The target was an HTH tetR-type domain-containing protein from bacteria.

Target sequence: MKKDGRKLRSESTTDHILNTAIRIARKGNIDDMSFNSIAKEAKIGTRTIFRHFKDQETLQENLDIKLGEEFSSAFAKINIEDNLEKRIENLSTILIKLYSKNQNIIRWSLRNIWRDKNSRKNMFSWNKILRSYVYSILPEILEKKKPEREIIFECTSFIFFLRLKIVQSLSEDQIKEIFVLNTKKYLS

Starting minibinder: MVNLFSLVFKKDPKKIKKEIGKTIDQIKKVIKKAAKGGGITKKQKRKLRSLSIILLLLLKAYKDVVSQ

The two are predicted to dock like this:
Amino acid sequence: MKKDGRKLRSESTTDHILNTAIRIARKGNIDDMSFNSIAKEAKIGTRTIFRHFKDQETLQENLDIKLGEEFSSAFAKINIEDNLEKRIENLSTILIKLYSKNQNIIRWSLRNIWRDKNSRKNMFSWNKILRSYVYSILPEILEKKKPEREIIFECTSFIFFLRLKIVQSLSEDQIKEIFVLNTKKYLS
Amino acid sequence: MVNLFSLVFKKDPKKIKKEIGKTIDQIKKVIKKAAKGGGITKKQKRKLRSLSIILLLLLKAYKDVVSQ
């Protein structure tokens, strides 16, 4: 606990745990996202973590909020008054940066989607929110038919990014070029 | 741009309702400016569409929280 003579915002135990989990995930091993590993890295007792997070689902919900703050702050940098081409470029740049920085956290969030309904429900919520951001930045998409709207959204997704990066071994610059090219093609 | 993640995941109906009100106020401002200008510009139409998308998500989030 930080010492001060007046209550000022300081890192809460909840925030400390979440920031520690984020740091562990960004180091590249999602298997280290256990409560024991987080407690060790955060230098707190495992009992303290359970007081704040009763299970991994609760931890994931709070990580989603924390990660969402980063996504929201990044999207806020896009000026919706810019012309279409500039908005496409800026959105693509921001998405690649967010996906690359947070690749392991997002992979961890998706780890159980094939087996667990709650994980799929979480993914559906993320997709709904991301679609709202993408459409609000590029409302021109609303003038397109459903297949075109779906392919634009799919071609700005984390799964598309990940496949291009891991399976097709493309650089982030090459992936950004693909995001820009595809979005321009369907909105022209 | 509003933090839609916080509003959807925290499920706080008071905060969602407050943001709905703010979004409606922004829409009203665009409509008022368009009326003063004798019509809607392309930029105003785009902004109105963007605000409408945000409003729809917020309304769905509010319904899900309160209908529980």
């Amino acid at each position: 606990m930080k010492k001060d003579g007046r209550k000022l915002r300081s890192e809460s135990t909840t925030d400390h745990i979440l920031n520690t989990a984020i740091r562990i995930a960004r180091k590249g091993n999602i298997d280290d996202m256990s409560f024991n590993s987080i407690a060790k890295e955060a230098k707190i007792g495992t009992r303290t973590i359970f007081r704040h997070f009763k299970d991994q689902e609760t931890l994931q919900e709070n990580l989603d909020i924390k990660l969402g703050e980063e996504f929201s702050s990044a999207f806020a940098k896009i000026n919706i008054e810019d012309n279409l081409e500039k908005r496409i470029e800026n959105l693509s740049t921001i998405l690649i940066k967010l996906y690359s920085k947070n690749q392991n956290i997002i992979r961890w969030s998706l780890r159980n989607i094939w087996r667990d309904k709650n994980s799929r429900k979480n993914m559906f919520s993320w997709n709904k929110i991301l679609r709202s951001y993408v459409y609000s930045i590029l409302p021109e998409i609303l003038e397109k038919k459903k297949p075109e709207r779906e392919i634009i959204f799919e071609c700005t997704s984390f799964i598309f990014f990940l496949r291009l990066k891991i399976v097709q071994s493309l650089s982030e610059d090459q992936i950004k070029e693909i995001f820009v090219l595809n979005t321009k093609k369907y909105l022209s | 741009m509003v933090n839609l993640f916080s509003l959807v995941f925290k499920k706080d109906p008071k905060k969602i309702k407050k943001e709905i009100g703010k979004t409606i106020d922004q829409i009203k401002k665009v409509i008022k400016k368009a009326a003063k200008g004798g019509g809607i510009t392309k930029k105003q139409k785009r902004k109105l569409r963007s605000l409408s998308i945000i409003l729809l998500l917020l309304l769905k989030a509010y319904k899900d929280v309160v209908s529980q």

All structures were modeled, so every effect on binding is a prediction, not a measurement.

## Trial 1

N3Y+L4D+F5Q altered the entry to binder helix 1. N3 had touched target S72, L4 had lain against Y133, and F5 had occupied a hydrophobic patch including F71, W126 and I129. The variant ranked far lower than the starting design and could not be placed reliably. Replacing two nonpolar side chains with polar ones probably contributed.

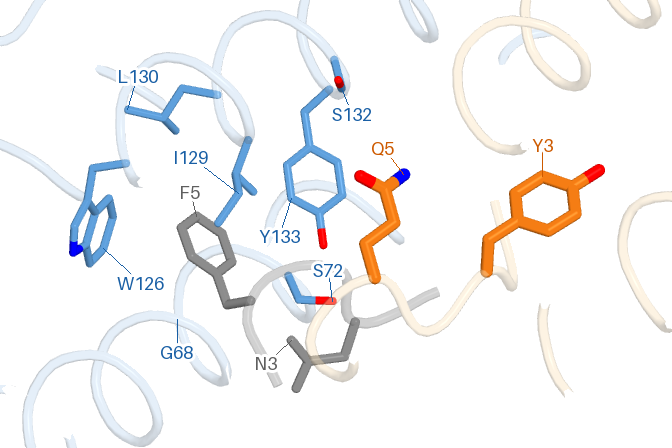
F5Q and N3Y overlaid on the earlier pose near target S72, W126 and Y133, with old side chains gray, new ones orange and target residues blue. The close-ups each come from a single predicted structure, whose polar contacts are dashed; the description keeps to bonds found in a majority of the models.

## Trial 2

K43D reversed a charge in binder helix 3, where lysine had grazed target E81. The result was a poorer predicted binder. D43 made no lasting contact and may have been repelled by that glutamate.

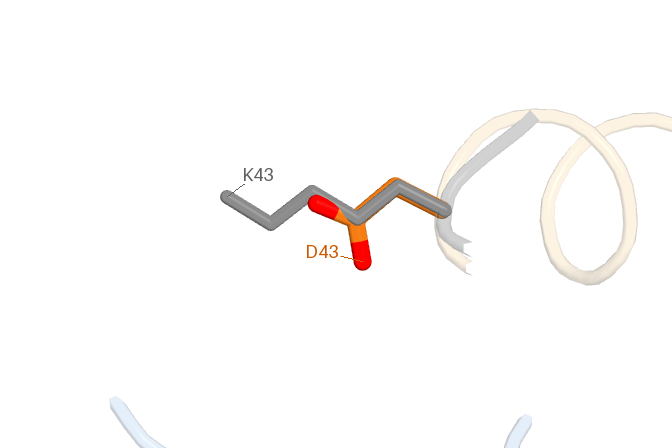
K43D, with the old binder overlaid on the new pose.

## Trial 3

F9Y added a hydroxyl to a helix 1 ring that touched target D64, I65, S125, W126 and I129. The variant was predicted to bind more tightly and became the working design. Y9 stayed against I65, W126 and I129 and hydrogen-bonded to target N122, a plausible source of the gain. Elsewhere, binder R46 gained a salt bridge to target E140.

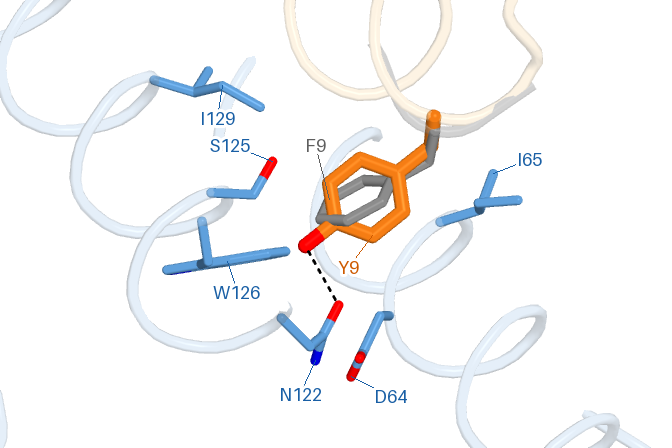
F9Y among target I65, N122, W126 and I129.

## Trial 4

L4W+V8M enlarged two helix 1 residues that rested on target Y133 and I129, respectively. The pair was predicted to destabilize the complex greatly. W4 moved to target D64, G68 and W126, M8 met E69, and the backbone hydrogen bonds to Y133 disappeared. The added bulk apparently displaced this end of the binder.

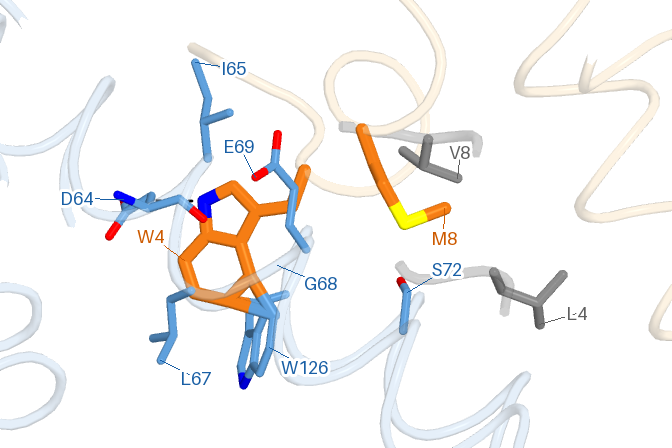
L4W+V8M near target D64, E69 and W126, with the old binder overlaid on the new pose.

## Trial 5

F5L+R46G+L57I spanned helices 1 and 3. F5 had contacted target W126 and Y133, R46 had bonded to E140 and the I80 backbone, and L57 had touched K128, I129 and S132. This was a much poorer predicted binder. No dependable pose emerged, although glycine would have forfeited arginine's side-chain bonds and may have loosened helix 3.

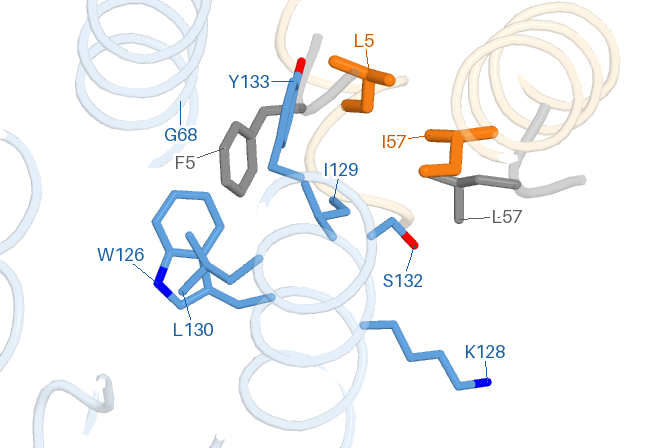
F5L and L57I beside target W126, K128, I129 and Y133.

## Trial 6

In F5Y+K10M+R49Y, the original residues had met the target's hydrophobic patch, I65 and E143, respectively. The variant ranked far lower. Y5 remained in the patch, but M10 and Y49 disengaged, removing the E143 salt bridge. Either that loss or a hydroxyl in nonpolar surroundings could have been costly.

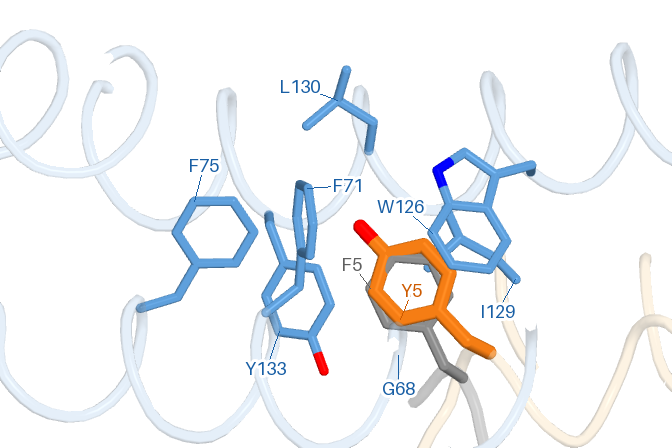
F5Y among target F71, W126, I129 and Y133.

## Trial 7

L4W+V8L revisited the helix 1 positions lying against target Y133 and I129. The variant was predicted to bind much more weakly, and its placement was uncertain. Tryptophan was the common factor with trial 4, though both trials also enlarged binder residue 8.

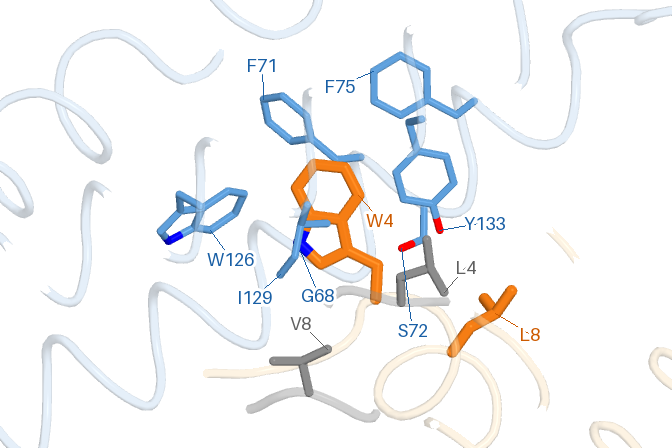
L4W+V8L near target W126, I129 and Y133.

## Trial 8

I53V+K60E modified helix 3, where I53 had touched target S132, Y135, S136, P139 and L142 and K60 had lacked a steady partner. The variant ranked higher and became the working design. V53 kept all those contacts except P139, while E60 formed a salt bridge with target K128. The new charge pair was the likelier benefit, but neither mutation was tested alone.

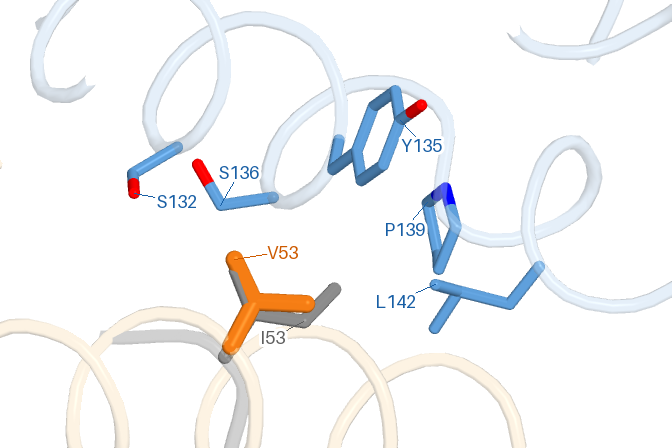
I53V beside target S132, Y135, S136, P139 and L142.

## Trial 9

L4V shortened the helix 1 residue that met target Y133 through both its side chain and a backbone hydrogen bond. This single mutation gave a far poorer predicted binder. V4 kept the hydrogen bond but leaned on target I129 instead. Leucine's longer reach, or its greater helix propensity, probably mattered.

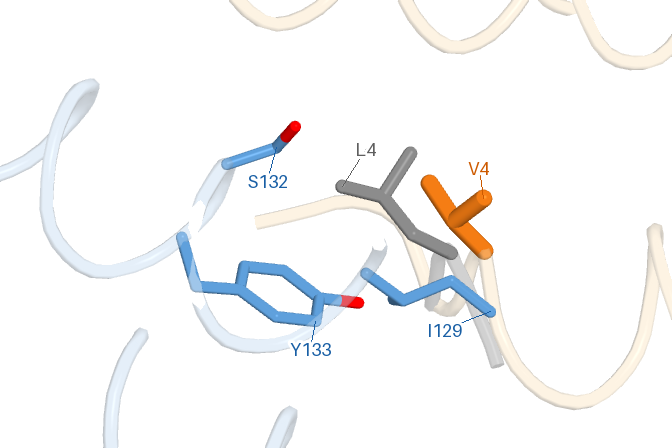
L4V near target I129, S132 and Y133.

## Trial 10

M1K+V53Q put polar groups at the binder's N-terminus and in helix 3. M1 had touched target F75, A76, Y133 and I137, and V53 had touched S132, Y135, S136 and L142. Together the mutations were predicted to destabilize the complex severely. K1 only brushed A76, and Q53 retained just Y135 and L142, suggesting a loss of nonpolar packing.

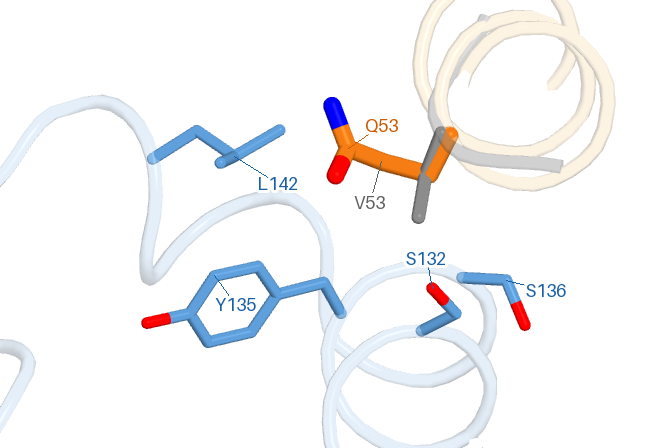
V53Q beside target S132, Y135, S136 and L142.

## Trial 11

N3D+R49S+V53A changed a loop residue next to target S72, the helix 3 arginine paired with E143, and the valine against Y135 and L142. The variant ranked lower. D3 lay near the like-charged target E69, S49 touched P139 with no salt bridge, and A53 no longer reached L142. Any of these could have contributed.

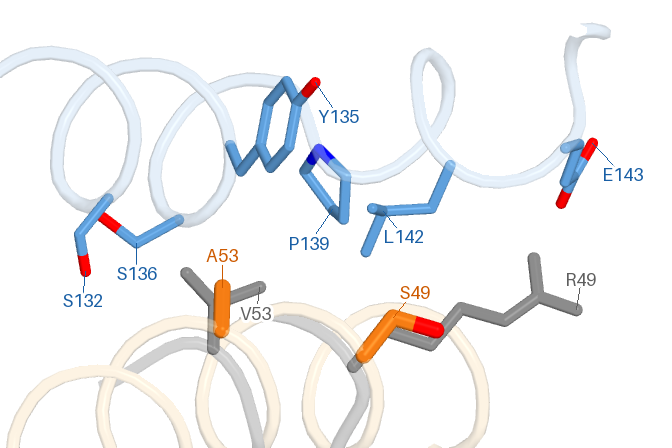
V53A and R49S near target Y135, P139, L142 and E143.

## Trial 12

K10R+R46H+V53W replaced residues that had contacted target I65, the I80/E140 region and the Y135/L142 surface, respectively. The variant was predicted to bind more weakly. R10 gained a salt bridge to target E69, H46 hydrogen-bonded to E143, and W53 reached R131. These additions perhaps failed to offset the loss of R46's bonds to I80 and E140.

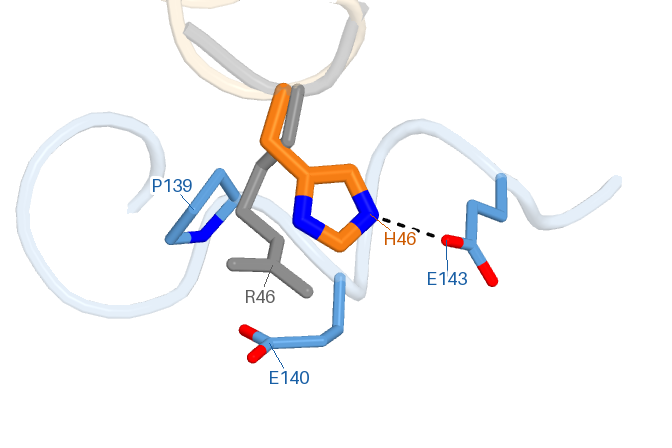
R46H near target P139, E140 and E143, with the old binder overlaid on the new pose.

## Trial 13

V2P+F5N changed a loop residue with backbone hydrogen bonds to target S72 and Y133, along with the ring in the hydrophobic patch. The variant ranked about level with the working design and was not carried forward. P2 kept the Y133 bond, N5 lost contact with F71 and Y133, and binder N3 gained a hydrogen bond to the target I65 backbone. The rearranged loop may have compensated for the missing ring.

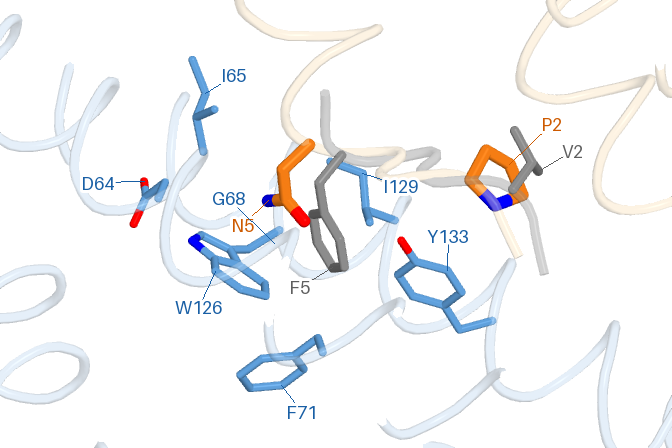
V2P+F5N near target I65, G68, W126 and Y133.

## Trial 14

V2P+S6K+Y9F combined the same loop mutation with two in helix 1. S6 had lacked a stable contact, whereas Y9 had hydrogen-bonded to target N122. This better predicted binder became the working design. K6 reached target I65, F9 lost the N122 bond but met E61 and S125, and binder N3 again bonded to the I65 backbone. Since tyrosine had outranked phenylalanine in trial 3, the gain more likely came from P2, K6 or both.

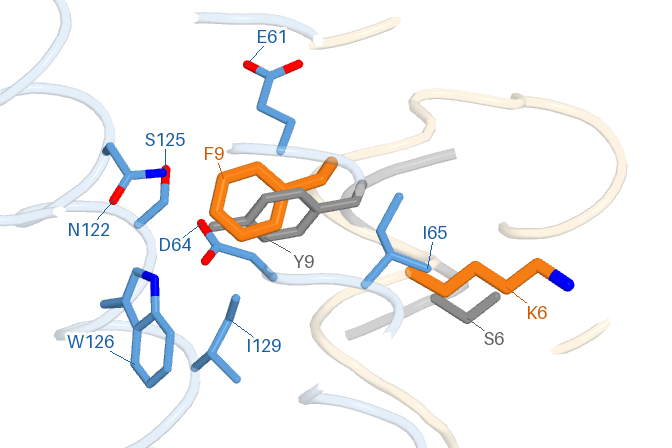
Y9F and S6K among target E61, I65, N122 and S125.

## Trial 15

F9N removed the helix 1 ring that spanned target E61, D64, I65, S125 and I129. The variant ranked lower. N9 merely skimmed S125 and I129, and was presumably too small and polar to cover this surface.

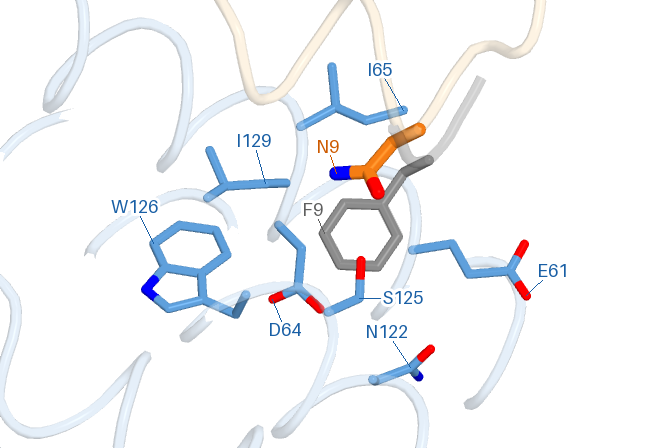
F9N near target E61, I65, S125 and I129.

## Trial 16

F9N+V53T removed the same ring and added a hydroxyl where valine had touched target S132, Y135, S136 and L142. The variant was predicted to bind far more weakly. N9 again made little contact, and T53 lost S136 and L142. The steeper drop than with F9N alone suggested that threonine suited this partly nonpolar site less well than valine.

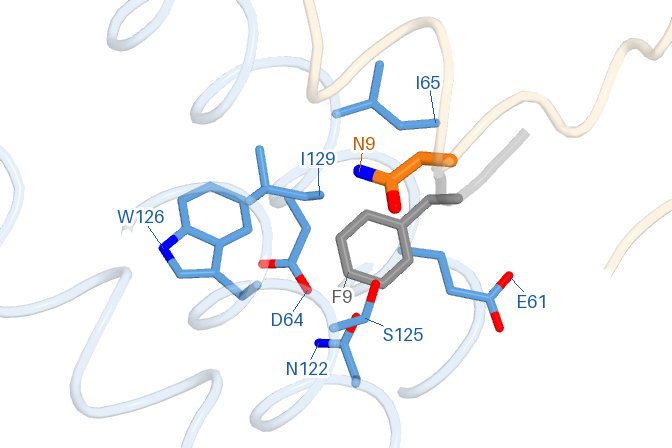
F9N beside target D64, I65, S125 and I129.

## Trial 17

K6F+K10E replaced the two helix 1 lysines resting on target I65. The mutations were predicted to destabilize the complex. Neither new side chain engaged the target consistently. The lysines may have supplied both aliphatic contact and positive charge near the target's acidic E61, D64 and E69.

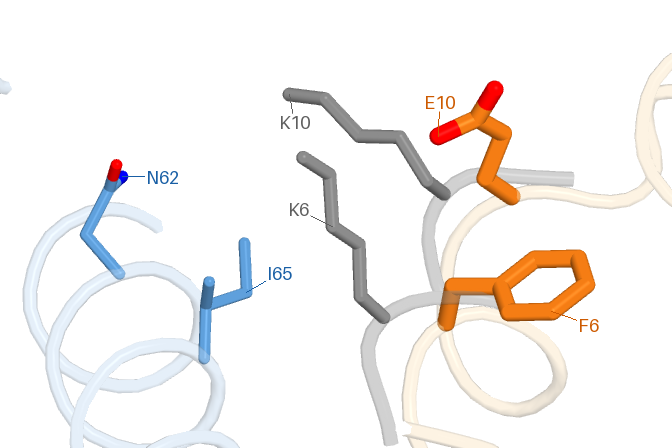
K6F+K10E near target N62 and I65.

## Trial 18

L4E+S50A+E60L changed the helix 1 leucine on target Y133 and two helix 3 residues, bonded respectively to the target S136 backbone and K128. The variant ranked far lower, with no trustworthy pose. Placing a charge at a nonpolar contact while removing two polar bonding groups was a plausible cause.

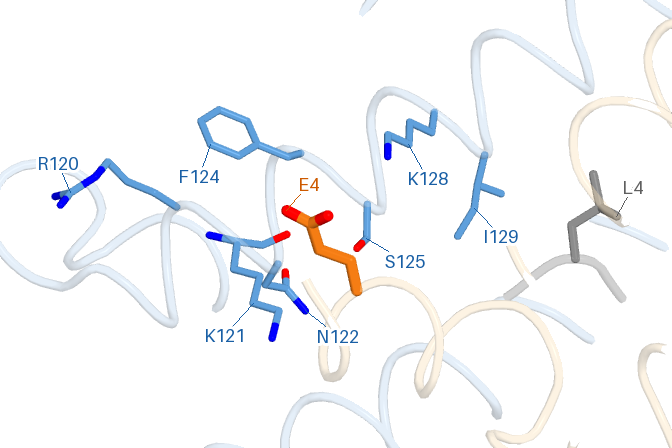
L4E overlaid on the earlier pose, near target K121, S125, K128 and I129.

## Final design

The best design came from trial 14. It carried V2P+S6K+I53V+K60E, with position 9 restored to phenylalanine, and was a far better predicted binder than the start, with a confidently modeled interface.

Final sequence: MPNLFKLVFKKDPKKIKKEIGKTIDQIKKVIKKAAKGGGITKKQKRKLRSLSVILLLLLEAYKDVVSQ

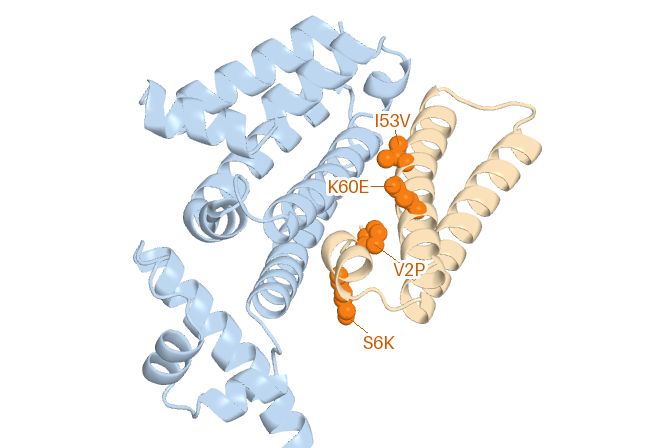
The final complex, with the target pale blue, the binder pale orange and side chains differing from the start as orange spheres.

## What the predictions favored

At the binder's N-terminal end, the predictions favored leucine at position 4 against target Y133 and an aromatic ring at 9 across I65 and I129. Binder M1 and F5 covered the neighboring hydrophobic surface, although asparagine at 5 was tolerated alongside P2. Proline at 2 and lysines at 6 and 10 were supported only in combinations.

In helix 3, the favored arrangement had a compact nonpolar valine at 53 against target Y135 and L142, with binder S50 bonding to the S136 backbone. Complementary charges flanked them, pairing binder R46, R49 and E60 with target E140, E143 and K128.

The predictions disfavored every tested variant that replaced binder L4, as well as asparagine at 9 and aspartate at 43. Combinations that made residue 53 polar, tiny or bulky, or removed those salt bridges, also ranked lower.